# Editing a minibinder against an invasion associated locus B family protein

The target is an invasion associated locus B family protein from Rhodospirillales.

Target sequence: MRWRGLLGGVMAALVSACLLQPAGAVDFSKSAADFGPEGAWSTQCDVDRMTDGKVCRLMIYRLFDDGKDVGFIALSVIPTGNDYHLFLTTSQGLVESCAIRVDRQPRIETHIATLNMCMFPNFMSGKVVDQFRNGASILVRVGFLRAGKRDIDFPLNGFSRNFEEMQRSLQ

Starting binder sequence: PIRKFFDEAYDLLEDAIFEDFVDRKRARGEEPTEEEIEQLEDAFDDVYDSWEELIDYLDPDGGGSRRRRRRRRRRR

The predicted pose of the binder on its target:
Amino acid sequence: MRWRGLLGGVMAALVSACLLQPAGAVDFSKSAADFGPEGAWSTQCDVDRMTDGKVCRLMIYRLFDDGKDVGFIALSVIPTGNDYHLFLTTSQGLVESCAIRVDRQPRIETHIATLNMCMFPNFMSGKVVDQFRNGASILVRVGFLRAGKRDIDFPLNGFSRNFEEMQRSLQ
Amino acid sequence: PIRKFFDEAYDLLEDAIFEDFVDRKRARGEEPTEEEIEQLEDAFDDVYDSWEELIDYLDPDGGGSRRRRRRRRRRR
């Protein structure tokens, strides 16, 4: 509406571009309290019918939906050979690096990151899993391109049960 | 093996979040709009592109199948 009066042909193209521009972008400028209800840790496993291999995911996420914008931020634990990797995945672009902190434990930072994803390797061998089993919450600090740094928390209730379920399913 | 596990785990992540979004809308007596659906689809495309970059960092030898999987992710 606001730019409908700008140069007829250009505004028609810009209106189309504006309708396309919001696609795929979520404004995380709001605090973590603007995300919907806290998720719960869940495990889901499937069998690849071609190879009989099992695939599991253990994850928790928060979904943002305010009627205009929709987005998410997720933590996933994915098996990799004889260890696991922890992935942080977001619908909005990240600036450099990601950090997590379990309760009052020392911060864990990773520079293994792309625009929408960070990876924390060595989930078991680095004893991050021990912090998750013994902790109450995870604080996630992410740097968003437009919104700056935000702190988003997830509960650890249910993590241990779900991690054990995933381990049993992969046996 | 990391590519296979992540690709299939990514599919499960996308499905779970998409279903939860739809369920939350319907619990409020609404349906997702085309714009909201497109926002989520584009976000997952961006996540898949991020995964492709990350896996190339982790295992540079096995990149061929990633382009096919990226196209499969955009099945709309």
């Amino acid at each position: 509406m606001r730019w409908r009066g700008l140069l007829g042909g250009v505004m028609a193209a810009l209106v189309s571009a504006c309708l396309l521009q919001p696609a795929g972008a979520v404004d995380f400028s709001k605090s973590a309290a603007d995300f919907g209800p806290e998720g719960a840790w869940s495990t889901q496993c499937d069998v690849d019918r071609m190879t009989d291999g099992k695939v599991c995911r253990l994850m928790i996420y928060r979904l943002f939906d305010d009627g205009k914008d929709v987005g998410f931020i997720a933590l996933s634990v994915i098996p990799t050979g004889n260890d696991y990797h922890l992935f942080l995945t977001t619908s909005q672009g990240l600036v450099e690096s990601c950090a997590i902190r379990v309760d009052r434990q020392p911060r864990i930072e990773t520079h293994i990151a792309t625009l929408n994803m960070c990876m924390f390797p060595n989930f078991m061998s680095g004893k991050v899993v021990d912090q998750f089993r013994n902790g109450a919450s995870i604080l996630v600090r992410v740097g968003f391109l437009r919104a700056g740094k935000r702190d988003i928390d997830f509960p650890l209730n249910g993590f241990s049960r779900n991690f054990e379920e995933m381990q049993r399913s992969l046996q | 093996p990391i590519r296979k596990f992540f690709d299939e785990a990514y599919d499960l992540l996308e499905d779970a979040i998409f279903e939860d979004f739809v369920d939350r809308k319907r619990a409020r007596g609404e349906e997702p709009t085309e714009e909201e659906i497109e926002q989520l689809e584009d976000a997952f495309d961006d996540v898949y592109d991020s995964w492709e970059e990350l896996i190339d960092y982790l295992d540079p030898d096995g990149g061929g199948s990633r382009r096919r999987r990226r196209r499969r992710r955009r099945r709309r």

Every structure and binding outcome here comes from computation, not experiment.

## p.Pro1Ser/p.Glu8Ser/p.Ile17Val

The variant p.Pro1Ser/p.Glu8Ser/p.Ile17Val ranks higher than the starting design and becomes the baseline. In the binder's first helix, Glu8 rests against target Val55 but lies near the like charge of target Asp48. Neutral Ser8 only grazes the target, which plausibly relieves repulsion. Binder Val17 keeps isoleucine's contacts with target Tyr61 and Phe72, while position 1 has no stable partner before or after. The binder also shifts, and no single edit can be credited.

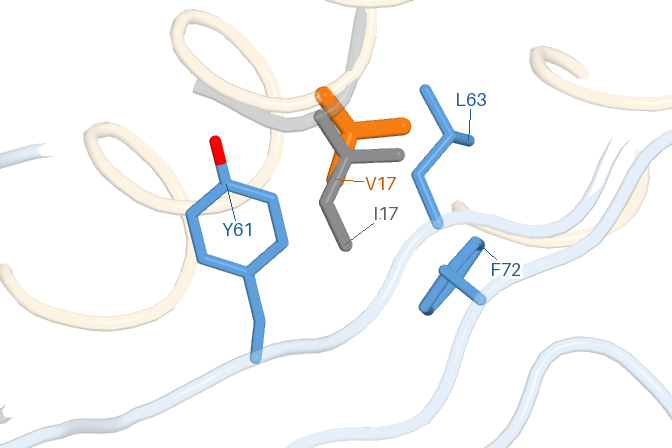
The p.Ile17Val edit near target Tyr61, Leu63 and Phe72, with the old binder laid onto the new pose, the old side chain gray, the new one orange and target residues blue. The close-ups each come from a single predicted structure, whose polar contacts are dashed; the text goes by what most predictions agree on, which may be fewer bonds.

## p.Ala16Arg/p.Gln39Arg/p.Leu54Met

Combining p.Ala16Arg/p.Gln39Arg/p.Leu54Met leaves predicted binding about the same. Binder Arg16 retains alanine's packing against target Tyr61 and adds a backbone hydrogen bond to it. In the second helix, Arg39 trades glutamine's contacts with target Val70 for a hydrogen bond to the Lys68 backbone and a salt bridge with Asp69. Binder Met54 leaves target Thr114 and reaches Ile112, Cys118 and Met119. These exchanges bring no clear net benefit, so the baseline stays.

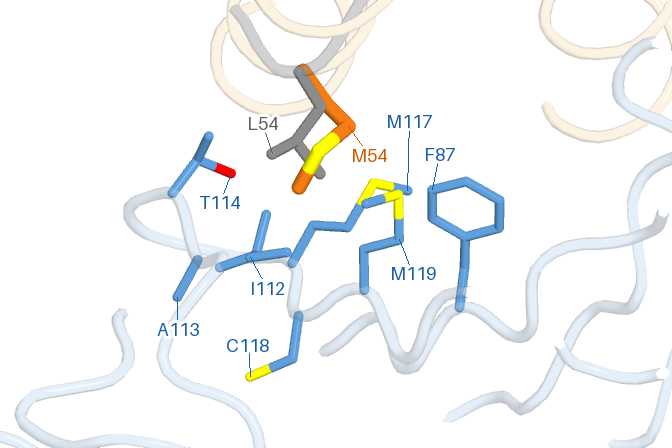
The p.Leu54Met edit beside target Phe87, Ile112, Thr114, Met117 and Met119.

## p.Leu13Phe/p.Glu34Asp/p.Glu38Arg

With p.Leu13Phe/p.Glu34Asp/p.Glu38Arg, the ranking is essentially unchanged, and the edits are dropped. Binder Leu13 lies against target Met59, Tyr61 and Ala74. The larger phenylalanine also reaches target Phe72, but binder Val17 loses that same partner and binder Ala16 loses target Tyr61. The ring may simply redistribute packing along the first helix. Binder positions 34 and 38 make no lasting target contact in either form.

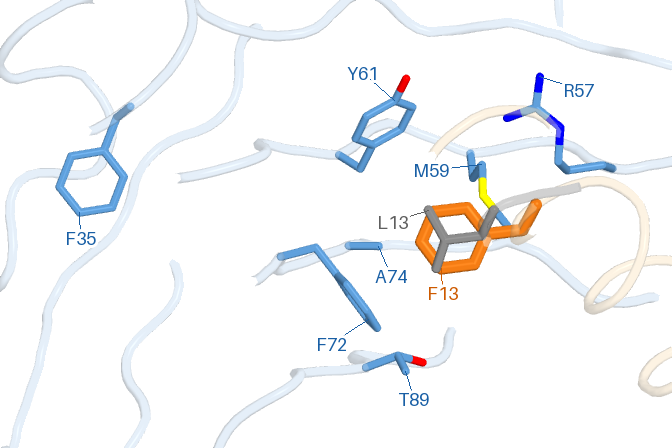
The p.Leu13Phe edit among target Met59, Tyr61, Phe72 and Ala74.

## p.Leu54Phe

On its own, p.Leu54Phe is computed to be roughly neutral. Leu54, in the binder's second helix, touches target Phe87, Thr114 and Met117. Phenylalanine keeps these partners and extends to Ile112, Cys118 and Met119, while binder Ser50 stops packing against target Asn116. The largely nonpolar patch accommodates a ring without evidently rewarding the extra coverage. The baseline keeps leucine.

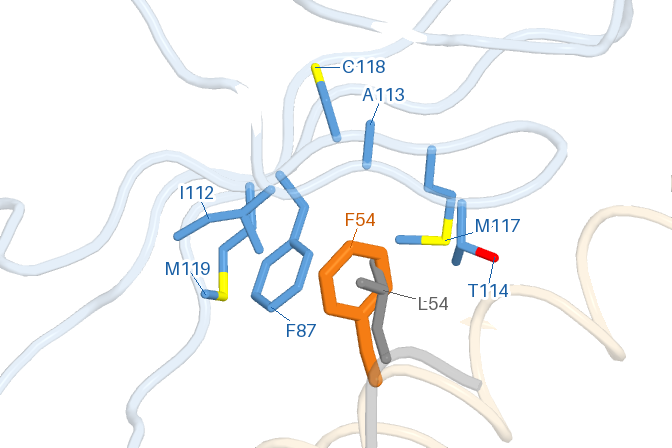
The p.Leu54Phe edit with target Phe87, Ile112, Thr114, Met117, Cys118 and Met119.

## p.Asp49Thr

The p.Asp49Thr variant ranks about level with the baseline and is set aside. Binder Asp49 only brushes target Leu115, whereas threonine settles against it. An uncharged side chain with a methyl group suits a leucine neighbor, but this second-helix contact appears to count for little.

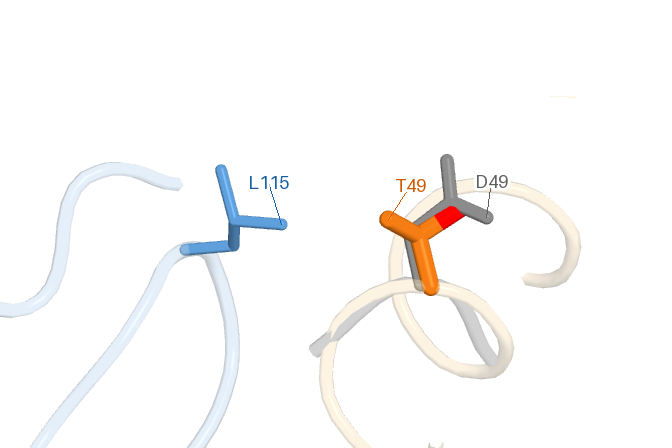
The p.Asp49Thr edit next to target Leu115.

## p.Leu12Ala

The edit p.Leu12Ala is predicted to improve binding and joins the baseline. Leu12, in the binder's first helix, presses against target Gln44 and Arg57, while alanine touches only Arg57. Removing a bulky nonpolar group from these polar neighbors may let the helix seat more comfortably, and the binder does move. No new contact appears, however, so that explanation is tentative.

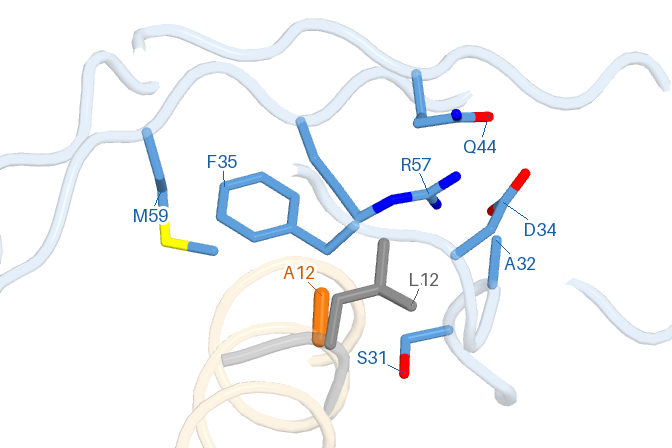
The p.Leu12Ala edit near target Phe35, Gln44, Arg57 and Met59.

## p.Phe44Val

The edit p.Phe44Val is computed to be strongly unfavorable, and the baseline retains phenylalanine. From the second helix, binder Phe44 meets target Phe72 in an aromatic contact. With valine, the binder cannot be placed reliably on the target, so there are no new contacts to interpret. The short, branched side chain probably cannot fill the ring's space, and it is also less suited to a helix.

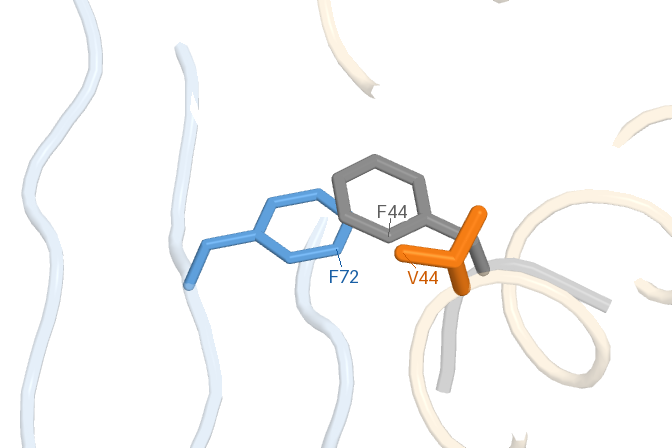
The p.Phe44Val edit with target Phe72.

## p.Glu36Gln/p.Trp51Ile/p.Leu54Phe

Together, p.Glu36Gln/p.Trp51Ile/p.Leu54Phe are computed to be favorable, and all three second-helix edits are carried forward. Binder Glu36 places a negative charge near target Asp65. Glutamine replaces that repulsion with a hydrogen bond, also bonds to the target's Gly67 backbone, and rests against Lys68 and Val70.

Binder Ile51 preserves tryptophan's contact with target Met117 using less bulk, and binder Phe54 spreads beyond target Phe87 and Met117 across the adjoining patch. In the shifted complex, binder Tyr10 gains hydrogen bonds to target Ser76 and Thr89. Since p.Leu54Phe alone is neutral on an earlier baseline, charge relief or the smaller residue at position 51 may matter more, but neither is isolated.

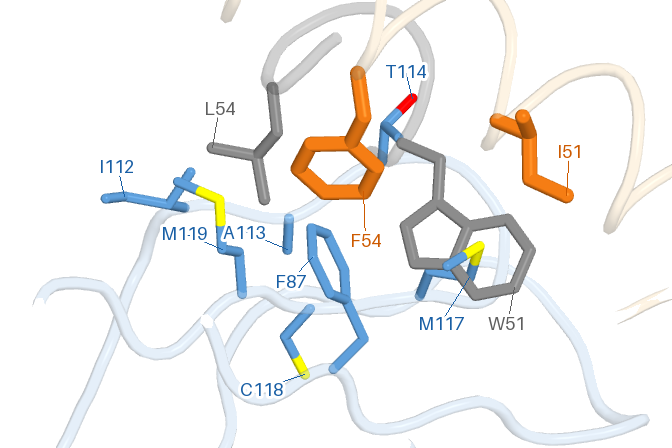
The p.Trp51Ile/p.Leu54Phe edits beside target Phe87, Ile112, Thr114, Met117 and Met119.

## p.Phe5Tyr

Predicted binding hardly changes with p.Phe5Tyr, which is not adopted. Near the start of the binder's first helix, either ring lies against target Val55, Pro79 and Leu170. The added hydroxyl finds no hydrogen-bond partner on the target, consistent with the even result.

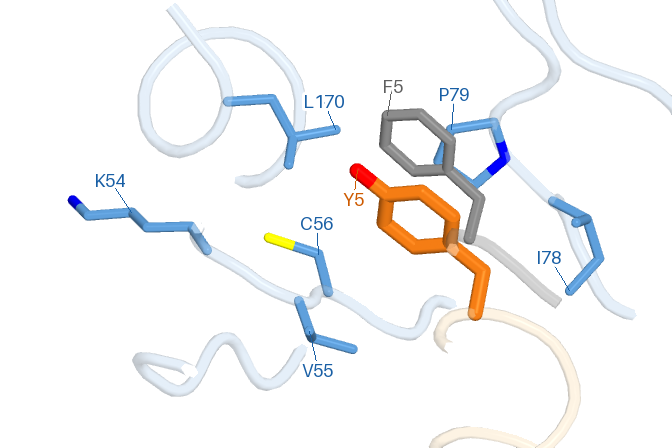
The p.Phe5Tyr edit among target Val55, Pro79 and Leu170.

## p.Glu31Val

The p.Glu31Val variant ranks alongside the baseline, which remains in place. Position 31 lies in the loop between the binder's helices, where neither glutamate nor valine holds a target contact. Some contacts rearrange elsewhere, but the loop's charge seems unimportant to the interface at this position.

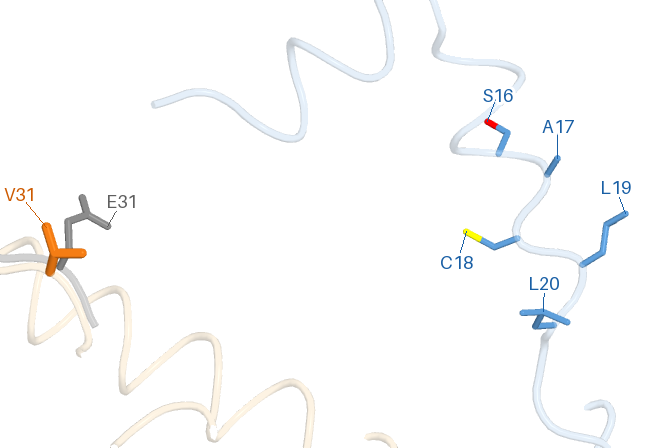
The p.Glu31Val edit with target Ser16, Ala17, Cys18, Leu19 and Leu20.

## p.Glu31Pro/p.Gln39Met/p.Phe54His

The combination p.Glu31Pro/p.Gln39Met/p.Phe54His is predicted to impair binding severely and is discarded. Binder Gln39 hydrogen-bonds to target Asp69 and the Val70 backbone; methionine lacks the amide and merely skims target Lys68. Binder His54 forms a hydrogen bond with target Thr114 but gives up the rest of phenylalanine's patch. Binder Tyr10 also loses its bond to target Ser76.

Binder Pro31, like glutamate, has no stable target partner, though it could constrain the loop. Lost hydrogen bonds, a polar ring beside a nonpolar surface and altered loop geometry are all possible causes that this variant cannot separate.

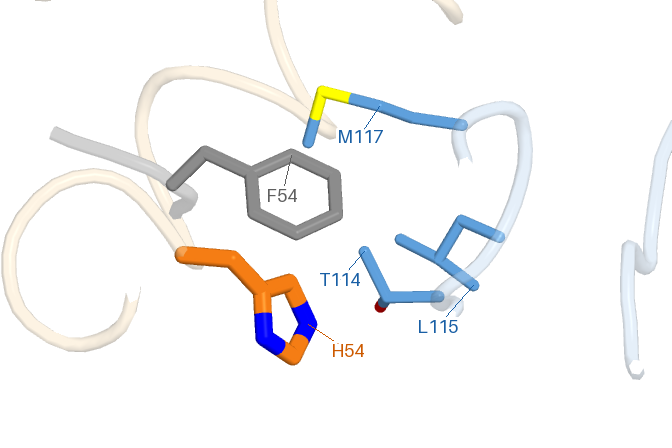
The p.Phe54His edit near target Thr114, Leu115 and Met117, with the old binder laid onto the new pose.

## p.Phe18Tyr/p.Glu30Asp/p.Tyr57Met

The computed effect of p.Phe18Tyr/p.Glu30Asp/p.Tyr57Met is about neutral, so the baseline stands. Binder positions 18, in the first helix, and 30, in the loop, do not steadily engage the target in either form. Binder Tyr57 touches target Ile112 and Met119, while methionine keeps only Ile112. An aromatic ring appears dispensable at this spot late in the second helix.

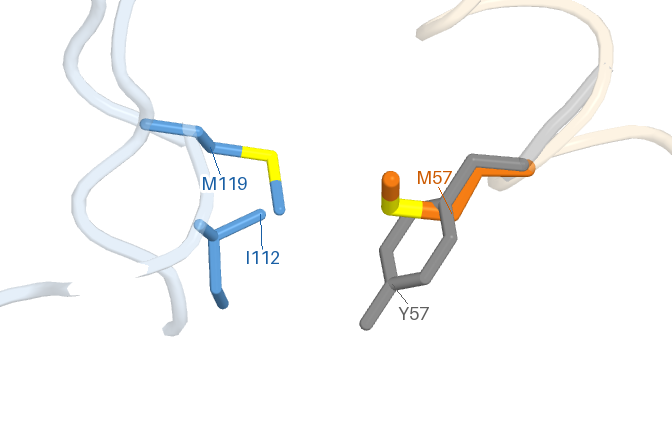
The p.Tyr57Met edit beside target Ile112 and Met119.

## p.Lys4Ala/p.Phe5Asn/p.Glu34Asp

For p.Lys4Ala/p.Phe5Asn/p.Glu34Asp, the ranking stays much the same, and no edit is kept. Shortening binder Lys4 leaves only a glancing contact with target Val55. Binder Asn5 loses the ring's packing against target Val55 and Leu170, but stays against Pro79 and hydrogen-bonds to the Cys56 and Pro79 backbones. Those polar bonds may offset the lost nonpolar contact. Binder position 34 still has no steady partner.

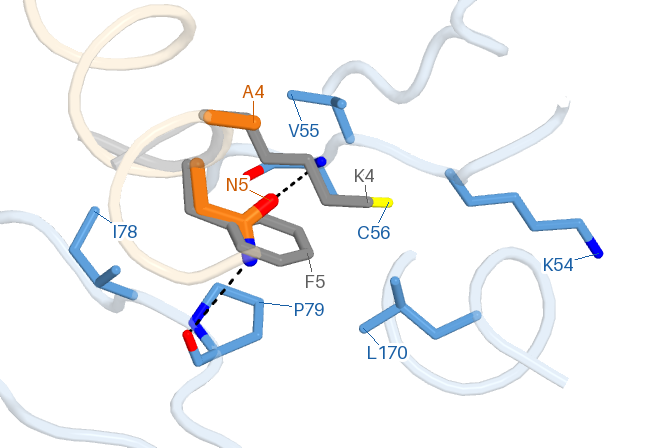
The p.Lys4Ala/p.Phe5Asn edits near target Val55, Cys56, Pro79 and Leu170.

## p.Ala43Ile/p.Asp46Glu/p.Leu58Phe

The variant p.Ala43Ile/p.Asp46Glu/p.Leu58Phe ranks lower and is not carried forward. Each edit enlarges a second-helix side chain with little gain in partners. Binder Ile43 still meets target Phe72 and Ser91, binder Phe58 still meets target His85 and Met119, and binder Glu46 makes only faint contact, as aspartate does. Meanwhile, binder Arg24 loses its salt bridge with target Glu38, and binder Leu40 separates from target Phe72. Added bulk may displace the binder, although the responsible edit is unknown.

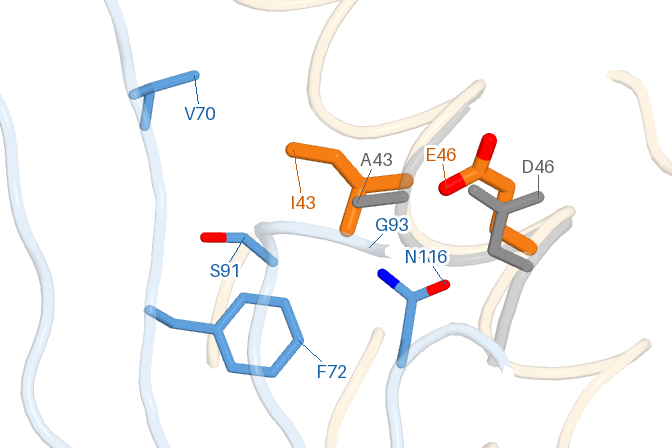
The p.Ala43Ile/p.Asp46Glu edits with target Val70, Phe72, Ser91, Gly93 and Asn116.

## p.Phe54Thr

The edit p.Phe54Thr is predicted to leave binding about unchanged, and the baseline keeps phenylalanine. Of the broad patch covered by binder Phe54, threonine retains only target Phe87, while binder Val47 gains contact with target Phe72. The contacts do not fully explain this tolerance. Together with the leucine and methionine variants, it suggests that broad coverage here is optional, and that lost packing alone is unlikely to explain the His54 variant's result.

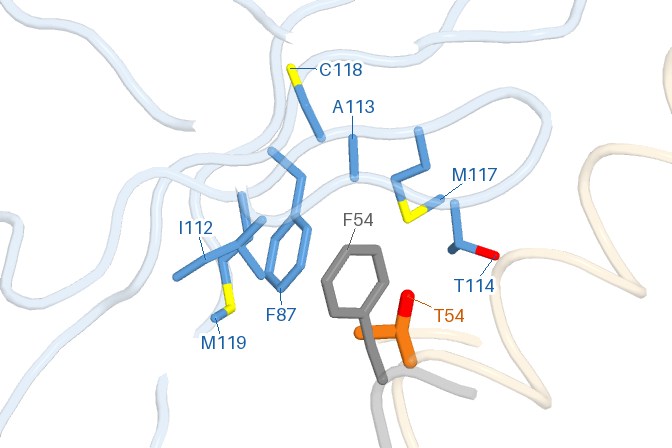
The p.Phe54Thr edit beside target Phe87, Ile112, Thr114, Met117 and Met119.

## The final design and what the predictions favor

The best design carries p.Pro1Ser/p.Glu8Ser/p.Leu12Ala/p.Ile17Val/p.Glu36Gln/p.Trp51Ile/p.Leu54Phe. It ranks far higher than the start, and its interface is predicted with confidence.

Final binder sequence: SIRKFFDSAYDALEDAVFEDFVDRKRARGEEPTEEQIEQLEDAFDDVYDSIEEFIDYLDPDGGGSRRRRRRRRRRR

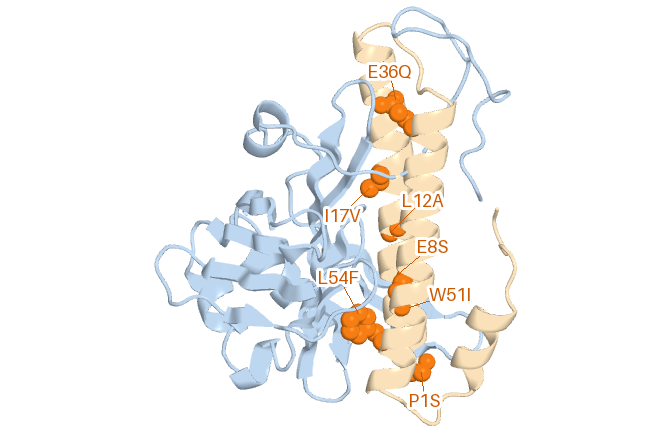
The final complex, with the target pale blue, the binder pale orange and side chains that differ from the start as orange spheres.

The predictions favor two helices presenting nonpolar side chains to the target's strands. Binder Leu13, Val17, Phe21, Leu40 and Phe44 cover the surface around target Tyr61, Val70 and Phe72, with the clearest evidence for keeping a large ring at position 44. Binder Phe6 and Ile51 extend this face toward target Phe87 and Met117.

Around that core, the favored design has neutral polar residues at binder positions 8 and 36 and a small residue at 12. Binder Tyr10 and Gln39 supply hydrogen bonds, while binder Arg24 pairs with target Glu38, and binder Lys25 and Arg28 with target Asp65. Binder positions 5 and 54 accept varied side chains, and extra contacts there need not improve predicted binding.

The predictions argue against shrinking binder Phe44 to valine or keeping leucine at position 12. Less certainly, because the edits come in groups, they discourage acidic residues at binder positions 8 and 36, added bulk at 43, 46 and 58 together, and the combination of Pro31, Met39 and His54.